Designing a small binder for an Hpt domain protein

The target is an Hpt domain-containing protein from Arthrobacter rhizosphaerae, and the binder is an 80-residue miniprotein. The site is mostly helical, with nonpolar side chains bordered by charged ones.

Target sequence: MAGIEPVLDGSCFRILAYELDGESIALRFITEFRNLLPSRMNRIQRAVGDQDLAAAMDAVLSLASSASMVGGLQVAHQCRTIGHAVKISDFVTAQRASLVLEGQTQALANELTAMLDARGCRFGGCSA

Starting binder sequence: ELSPEQKELVKIFEKAYKKKKKKKSGKEKKSILKVIREIIKKATPEQRKILRDNPEIFDKLLPPSIKAQISMLINIMAKN

Folding the sequences together gives this model.
Amino acid sequence: MAGIEPVLDGSCFRILAYELDGESIALRFITEFRNLLPSRMNRIQRAVGDQDLAAAMDAVLSLASSASMVGGLQVAHQCRTIGHAVKISDFVTAQRASLVLEGQTQALANELTAMLDARGCRFGGCSA
Amino acid sequence: ELSPEQKELVKIFEKAYKKKKKKKSGKEKKSILKVIREIIKKATPEQRKILRDNPEIFDKLLPPSIKAQISMLINIMAKN
Repeated sequence: MAGIEPVLDGSCFRILAYELDGESIALRFITEFRNLLPSRMNRIQRAVGDQDLAAAMDAVLSLASSASMVGGLQVAHQCRTIGHAVKISDFVTAQRASLVLEGQTQALANELTAMLDARGCRFGGCSA
Repeated sequence: ELSPEQKELVKIFEKAYKKKKKKKSGKEKKSILKVIREIIKKATPEQRKILRDNPEIFDKLLPPSIKAQISMLINIMAKN
């Protein structure tokens, strides 16, 4: 296997909790990220399909940032791959990479849901 | 074209971002995410409404990563 990054790097949760001064607010951050993930993916797909460089760059850099914070390192990496392709006007590569990203966001959403469910039982209060 | 209230918020976040960007010392411990959270905690209900409803006011002034952090934090803090 050439890829070494997990779908979800669980160590990022502790870093996020430290920065937000609490596990409760960190779990809410992760919940919101997961809930917004489909709209963030659609935003990328639309901007790449329209070959709109500025919109595509804004969309991929935004998702890369929040994905990195929650531990979605595959998603963050793929966003940067799309961004590189967009910068050189290679929208064929960008579109192919965005299809890969779609599967990666679905896998990340599933792992975040599992993580939240496990912690929700322990903390008893992480409801949306 | 921004309202005076919108300009006030833009100033607050731009100043915090520029201050954080200037600090390269190893002594700086507070992340930009924590700074954004503190600004939102001090915000009035009116200011929070502007942040929630008008994220585009930052489009020309803040990087996409910072805009994303503001959007995420205002959404989760509005549920308190």

All structures and binding effects described here come from computation, not from experiment.

At the start, the binder's helix 5 lays Met72, Leu73 and Ile76 around target Phe29. From helix 2, Leu33 and Arg37 rest against target Leu20. Binder Pro64 and Lys67 meet target Asp58. This design is the initial running best, and each mutant is made from, and compared with, the running best of the moment.

The first mutant has isoleucine in place of Arg37 and leucine in place of Pro64. Predicted binding is much weaker. Arg37 had lain along target Leu20 and Ile25, and Pro64, in a loop, against target Asp58 and Leu61. The mutant cannot be placed reliably, so its contacts are unknown. Lost reach or lost loop rigidity could be responsible.

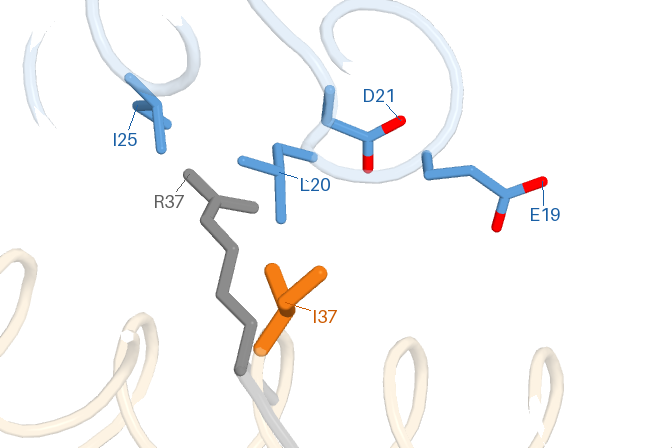
Isoleucine replacing Arg37 near target Leu20, Asp21 and Ile25, with the old side chain gray, the new one orange and target residues blue. In every panel, a dashed line is a polar contact in that particular model; the description keeps to bonds found in a majority of the models.

With tyrosine in place of Leu33, predicted affinity falls. The ring keeps the contact with target Leu20 and adds target Met69, but binder Lys34 loses its salt bridge to target Asp21 and binder Arg37 leaves target Ile25. Although new hydrogen bonds form at target Ser65, the bulkier side chain seems to disturb its neighbors.

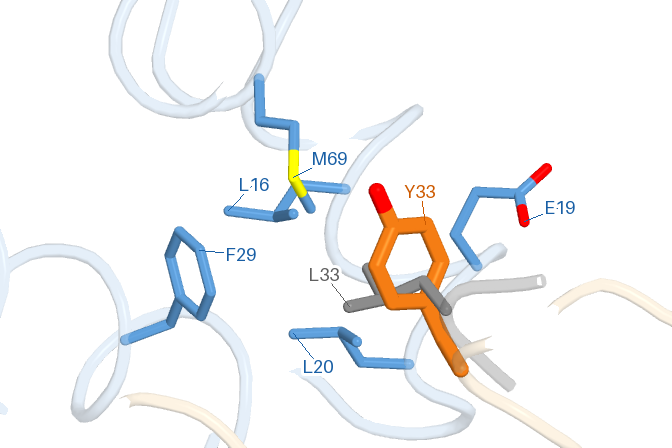
Tyrosine replacing Leu33, with target Leu20, Phe29 and Met69.

Threonine in place of both Val35 and Gln69 makes the modelled interaction stronger. Position 35, in helix 2, has no lasting contact either way. Thr69, in helix 5, touches target Met69 as glutamine did, and binder Leu33 now also reaches target Glu19. A shorter residue at 69 may let the surfaces settle together, though the changes are not separated. Both carry into the new running best.

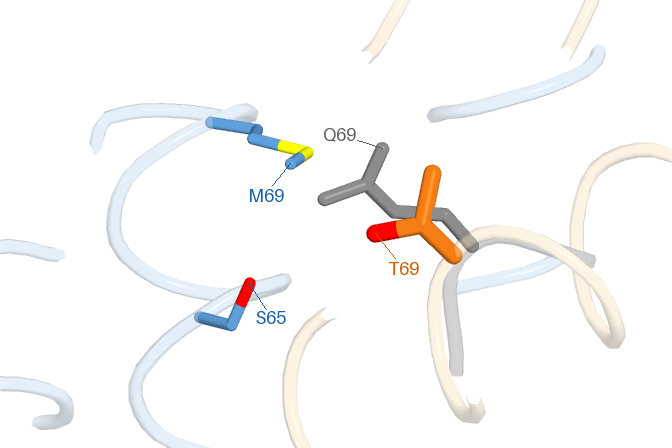
Threonine replacing Gln69, with target Ser65 and Met69.

The next mutant carries phenylalanine in place of Lys34 and tyrosine in place of Lys67. It is a far poorer predicted binder. Position 34 only grazes the target before and after. Lys67, however, had a salt bridge to target Asp58, and tyrosine offers neither the charge nor a replacement contact. That loss is the likelier cause.

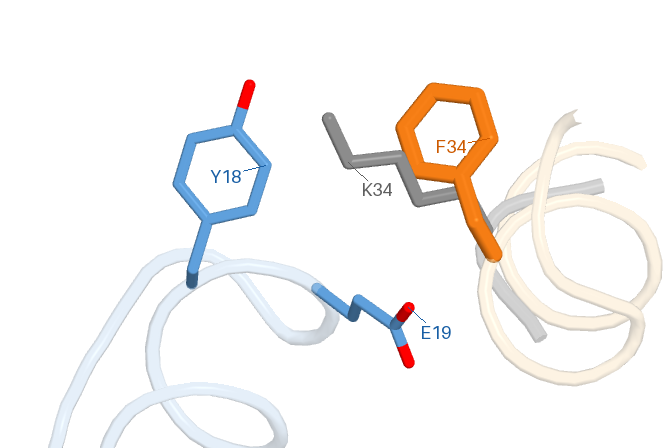
Phenylalanine replacing Lys34, with target Tyr18 and Glu19.

With isoleucine in place of Ser31 and leucine in place of Lys67, predicted affinity drops sharply. Ser31, in a loop, had hydrogen-bonded to target Glu19, while Lys67 paired with target Asp58. No dependable binding arrangement emerges, plausibly because nonpolar side chains cannot satisfy either carboxylate.

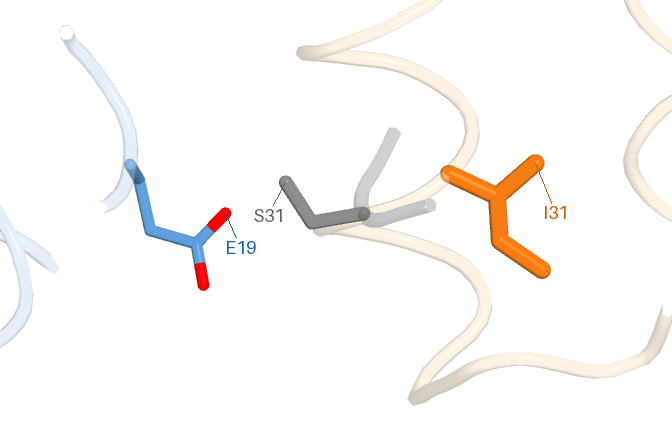
Isoleucine replacing Ser31 near target Glu19, overlaid on the earlier design's pose.

Glutamate in place of Leu33, together with aspartate in place of Pro64, makes the modelled interaction much weaker. The original residues sat against target Glu19 and Leu20, and target Asp58 and Leu61, respectively. The mutant's position is uncertain, but each change would put negative charge beside an acid and a leucine, inviting repulsion and spoiling nonpolar contact.

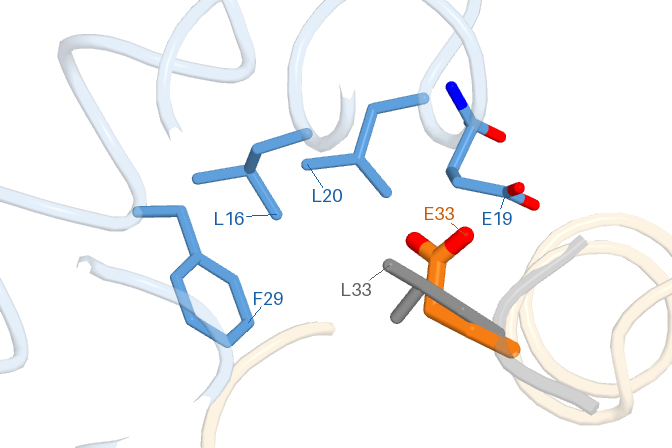
Glutamate replacing Leu33 near target Glu19 and Leu20, overlaid on the earlier design's pose.

Glutamate in place of Ser65 gives a better predicted binder. The binder's loop serine had only brushed target Leu61 and Ser65. Glu65 forms a backbone hydrogen bond to target Ser65, and binder Thr69 gains contact with target Phe29, although binder Lys67 now lies near the like-charged target Arg43. The benefit may come from better seating of the loop and helix 5. Glu65 joins the running best.

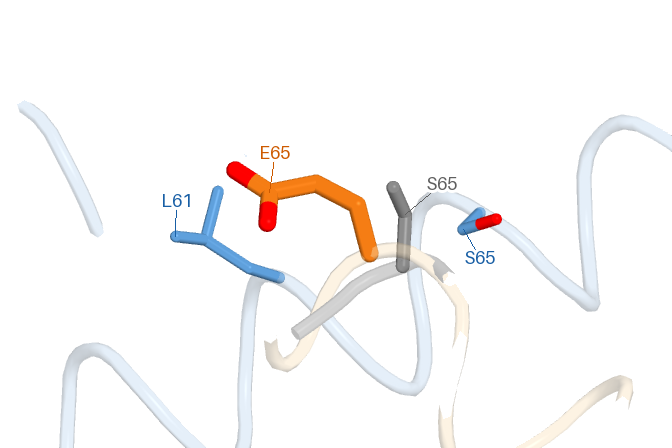
Glutamate replacing binder Ser65, with target Leu61 and Ser65.

Next come tyrosine in place of Pro64 and alanine in place of Ile76. Predicted binding is weaker. Tyr64 keeps target Asp58 and Leu61 and adds Met57, but loses a backbone hydrogen bond to target Ser62. Ala76 still touches target Arg28 and Phe29, yet no longer reaches Ile25 or Glu32. Either loss could matter.

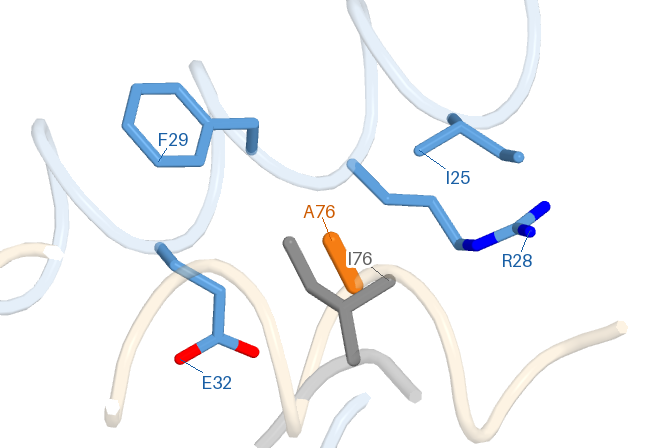
Alanine replacing Ile76, with target Ile25, Arg28, Phe29 and Glu32.

When phenylalanine stands in place of Met72 and leucine in place of Ile76, predicted affinity falls steeply. Met72 had fitted against target Phe29, Glu32 and Phe33, with Ile76 alongside. The mutant finds no convincing placement. A rigid ring may not fit where flexible methionine does, and leucine's different branching may also interfere.

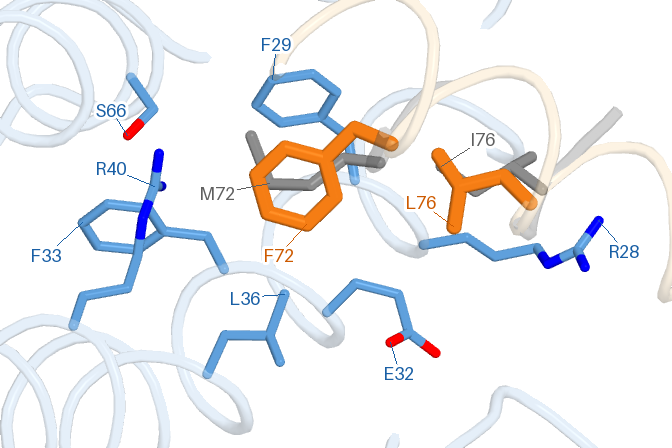
Phenylalanine replacing Met72 and leucine replacing Ile76, with target Arg28, Phe29, Glu32 and Phe33.

With glycine in place of Pro63 and glutamine back in place of Thr69, the modelled interaction gets weaker. Gln69 keeps target Met69 and hydrogen-bonds to target Ser65, but gives up target Phe29, and binder Ser31 loses its hydrogen bond to target Glu19. This fits a preference for threonine, though glycine, which like Pro63 makes no regular contact, may loosen the loop.

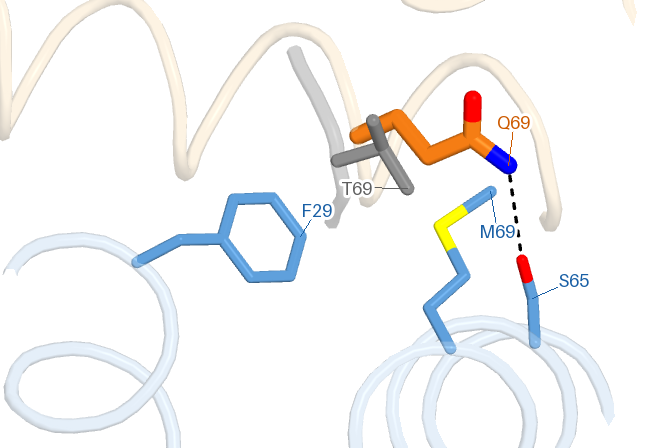
Glutamine replacing Thr69, with target Phe29, Ser65 and Met69.

Leucine in place of Ala68 and threonine in place of Ile76 leave predicted affinity about the same. In helix 5, Leu68 extends alanine's contact with target Ser62 to Arg40 and Ser66, and binder Asp59 gains a salt bridge to target Arg43. Thr76 holds target Ile25, Arg28 and Phe29 but loses Glu32. Gains and losses may cancel, and neither change is kept.

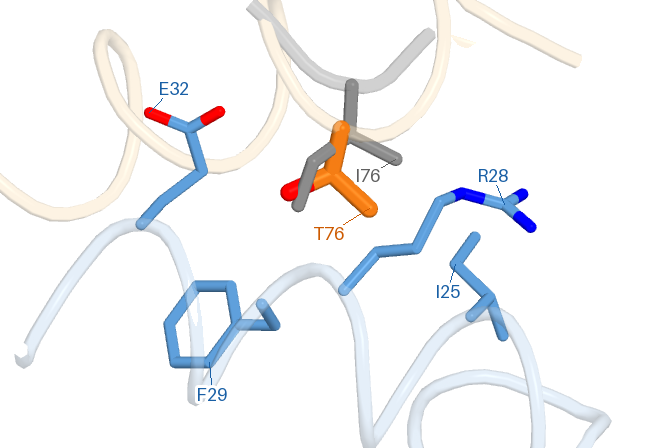
Threonine replacing Ile76, with target Ile25, Arg28, Phe29 and Glu32.

Histidine in place of Leu33 and tryptophan in place of Met72 give a much poorer predicted binder. By now Leu33 touches target Glu19, Leu20, Phe29 and Met69, so both changes affect residues around target Phe29. How this mutant would sit is unresolved. Histidine may be too polar there, or tryptophan too large.

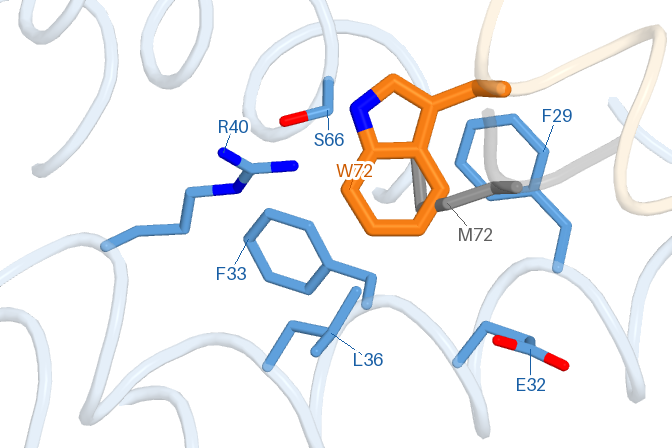
Tryptophan replacing Met72, with target Phe29, Phe33 and Leu36.

With glutamine in place of both Lys34 and Arg37, predicted affinity falls. Gln34 lies more closely against target Glu19 than lysine did. Gln37 preserves arginine's hydrogen bond to the backbone of target Leu20 but cannot keep its salt bridge to target Asp21, and binder Leu73 slips away from target Leu20. The missing charge at 37 is a reasonable explanation.

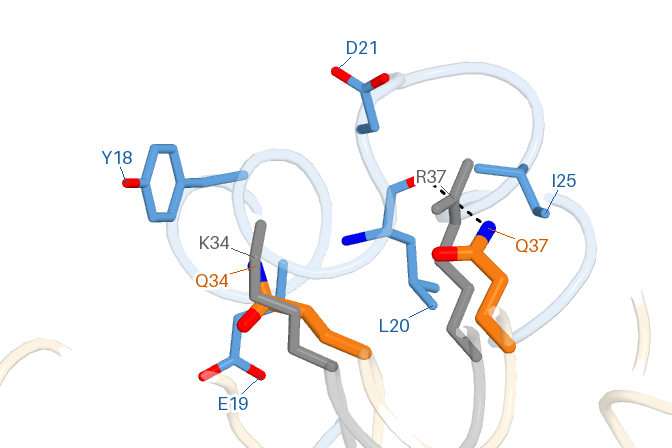
Glutamines replacing Lys34 and Arg37, with target Glu19, Leu20 and Asp21.

Another mutant has threonine in place of Pro64 and tyrosine in place of Lys67. Predicted binding is far weaker. Thr64 retains only target Leu61, and Tyr67 again loses the salt bridge, so neither holds target Asp58. Binder Glu65, Thr69 and Leu73 also shed contacts. Every mutant lacking Lys67 has fared much worse, which suggests an anchoring role, although each carries a second change.

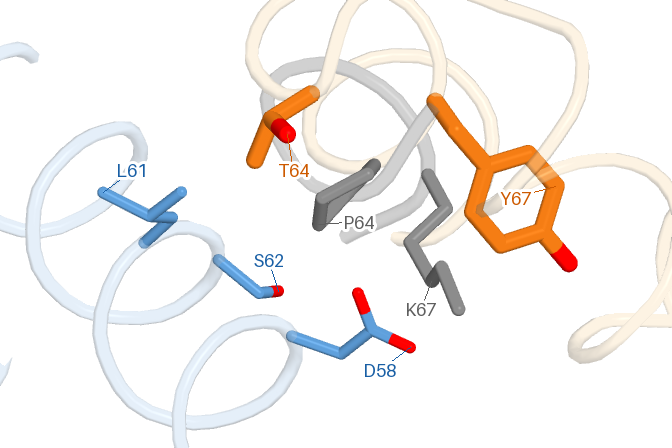
Threonine replacing Pro64 and tyrosine replacing Lys67, with target Asp58, Leu61 and Ser62.

With isoleucine in place of Leu33 and methionine in place of Leu51, predicted affinity rises. Ile33 touches the same target residues as leucine, and position 51, in helix 3, stays off the interface. Binder Lys67 is no longer close to target Arg43, which may ease repulsion, but the contacts do not show which change helps. Both enter the running best.

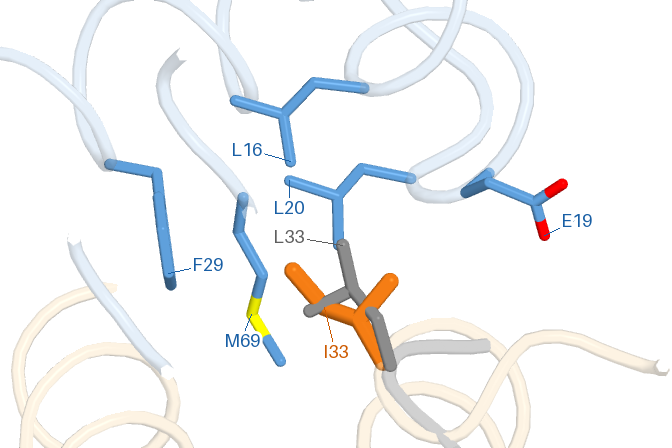
Isoleucine replacing Leu33, with target Glu19, Leu20, Phe29 and Met69.

Isoleucine in place of Leu9 and valine in place of Ile76 make the modelled interaction much weaker. Position 9, in helix 1, is away from the interface. Val76 keeps target Ile25 and Arg28 but loses Phe29 and Glu32, while binder Thr69 also leaves target Phe29 and Glu65 loses its hydrogen bond. Size alone cannot explain so large a drop, since the mutants with alanine or threonine at 76 suffered less. The change at 9 might disturb the binder's fold.

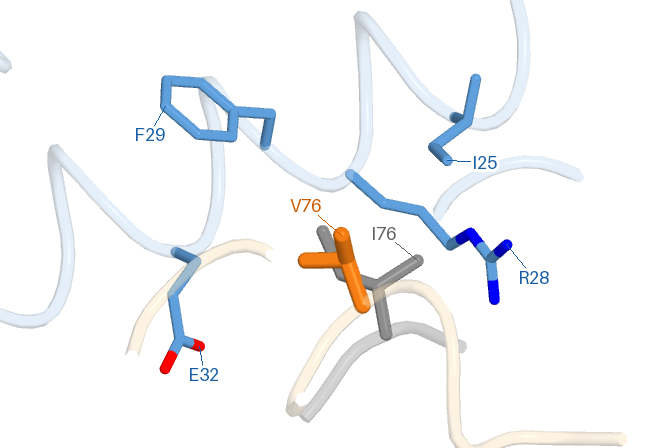
Valine replacing Ile76, with target Ile25, Arg28, Phe29 and Glu32.

The best design overall carries Ile33, Thr35, Met51, Glu65 and Thr69. Its predicted binding is much stronger than that of the starting design, and its interface is modelled with confidence.

Final binder sequence: ELSPEQKELVKIFEKAYKKKKKKKSGKEKKSIIKTIREIIKKATPEQRKIMRDNPEIFDKLLPPEIKATISMLINIMAKN

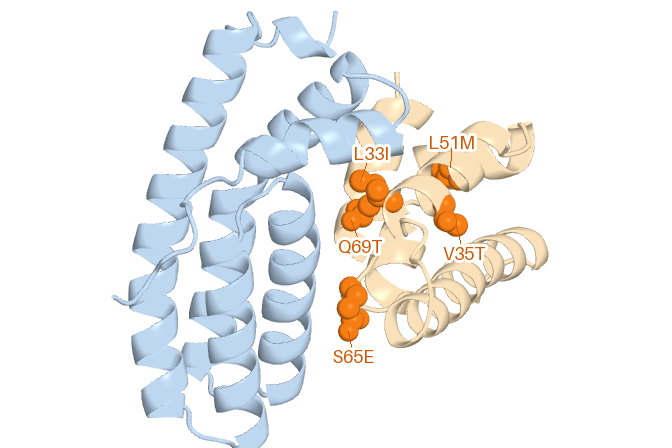
The final complex, with the target pale blue, the binder pale orange and side chains that differ from the start as orange spheres.

For this target, the predictions favor a snug, largely nonpolar cluster around target Leu20, Phe29 and Met69. In the binder, that means an aliphatic residue such as isoleucine at 33, compact threonine at 69, flexible methionine at 72, leucine at 73 and isoleucine at 76. At the edges they favor positive charges, with binder Arg37 facing target Asp21 and binder Lys67 facing target Asp58. In the loop before helix 5, they favor proline at 64 and glutamate at 65. They disfavor rings at 33 or 72, acids at 33 or 64, and loss of either salt bridge. Most of these preferences are inferred from paired changes, and only tyrosine at 33 and glutamate at 65 are examined alone.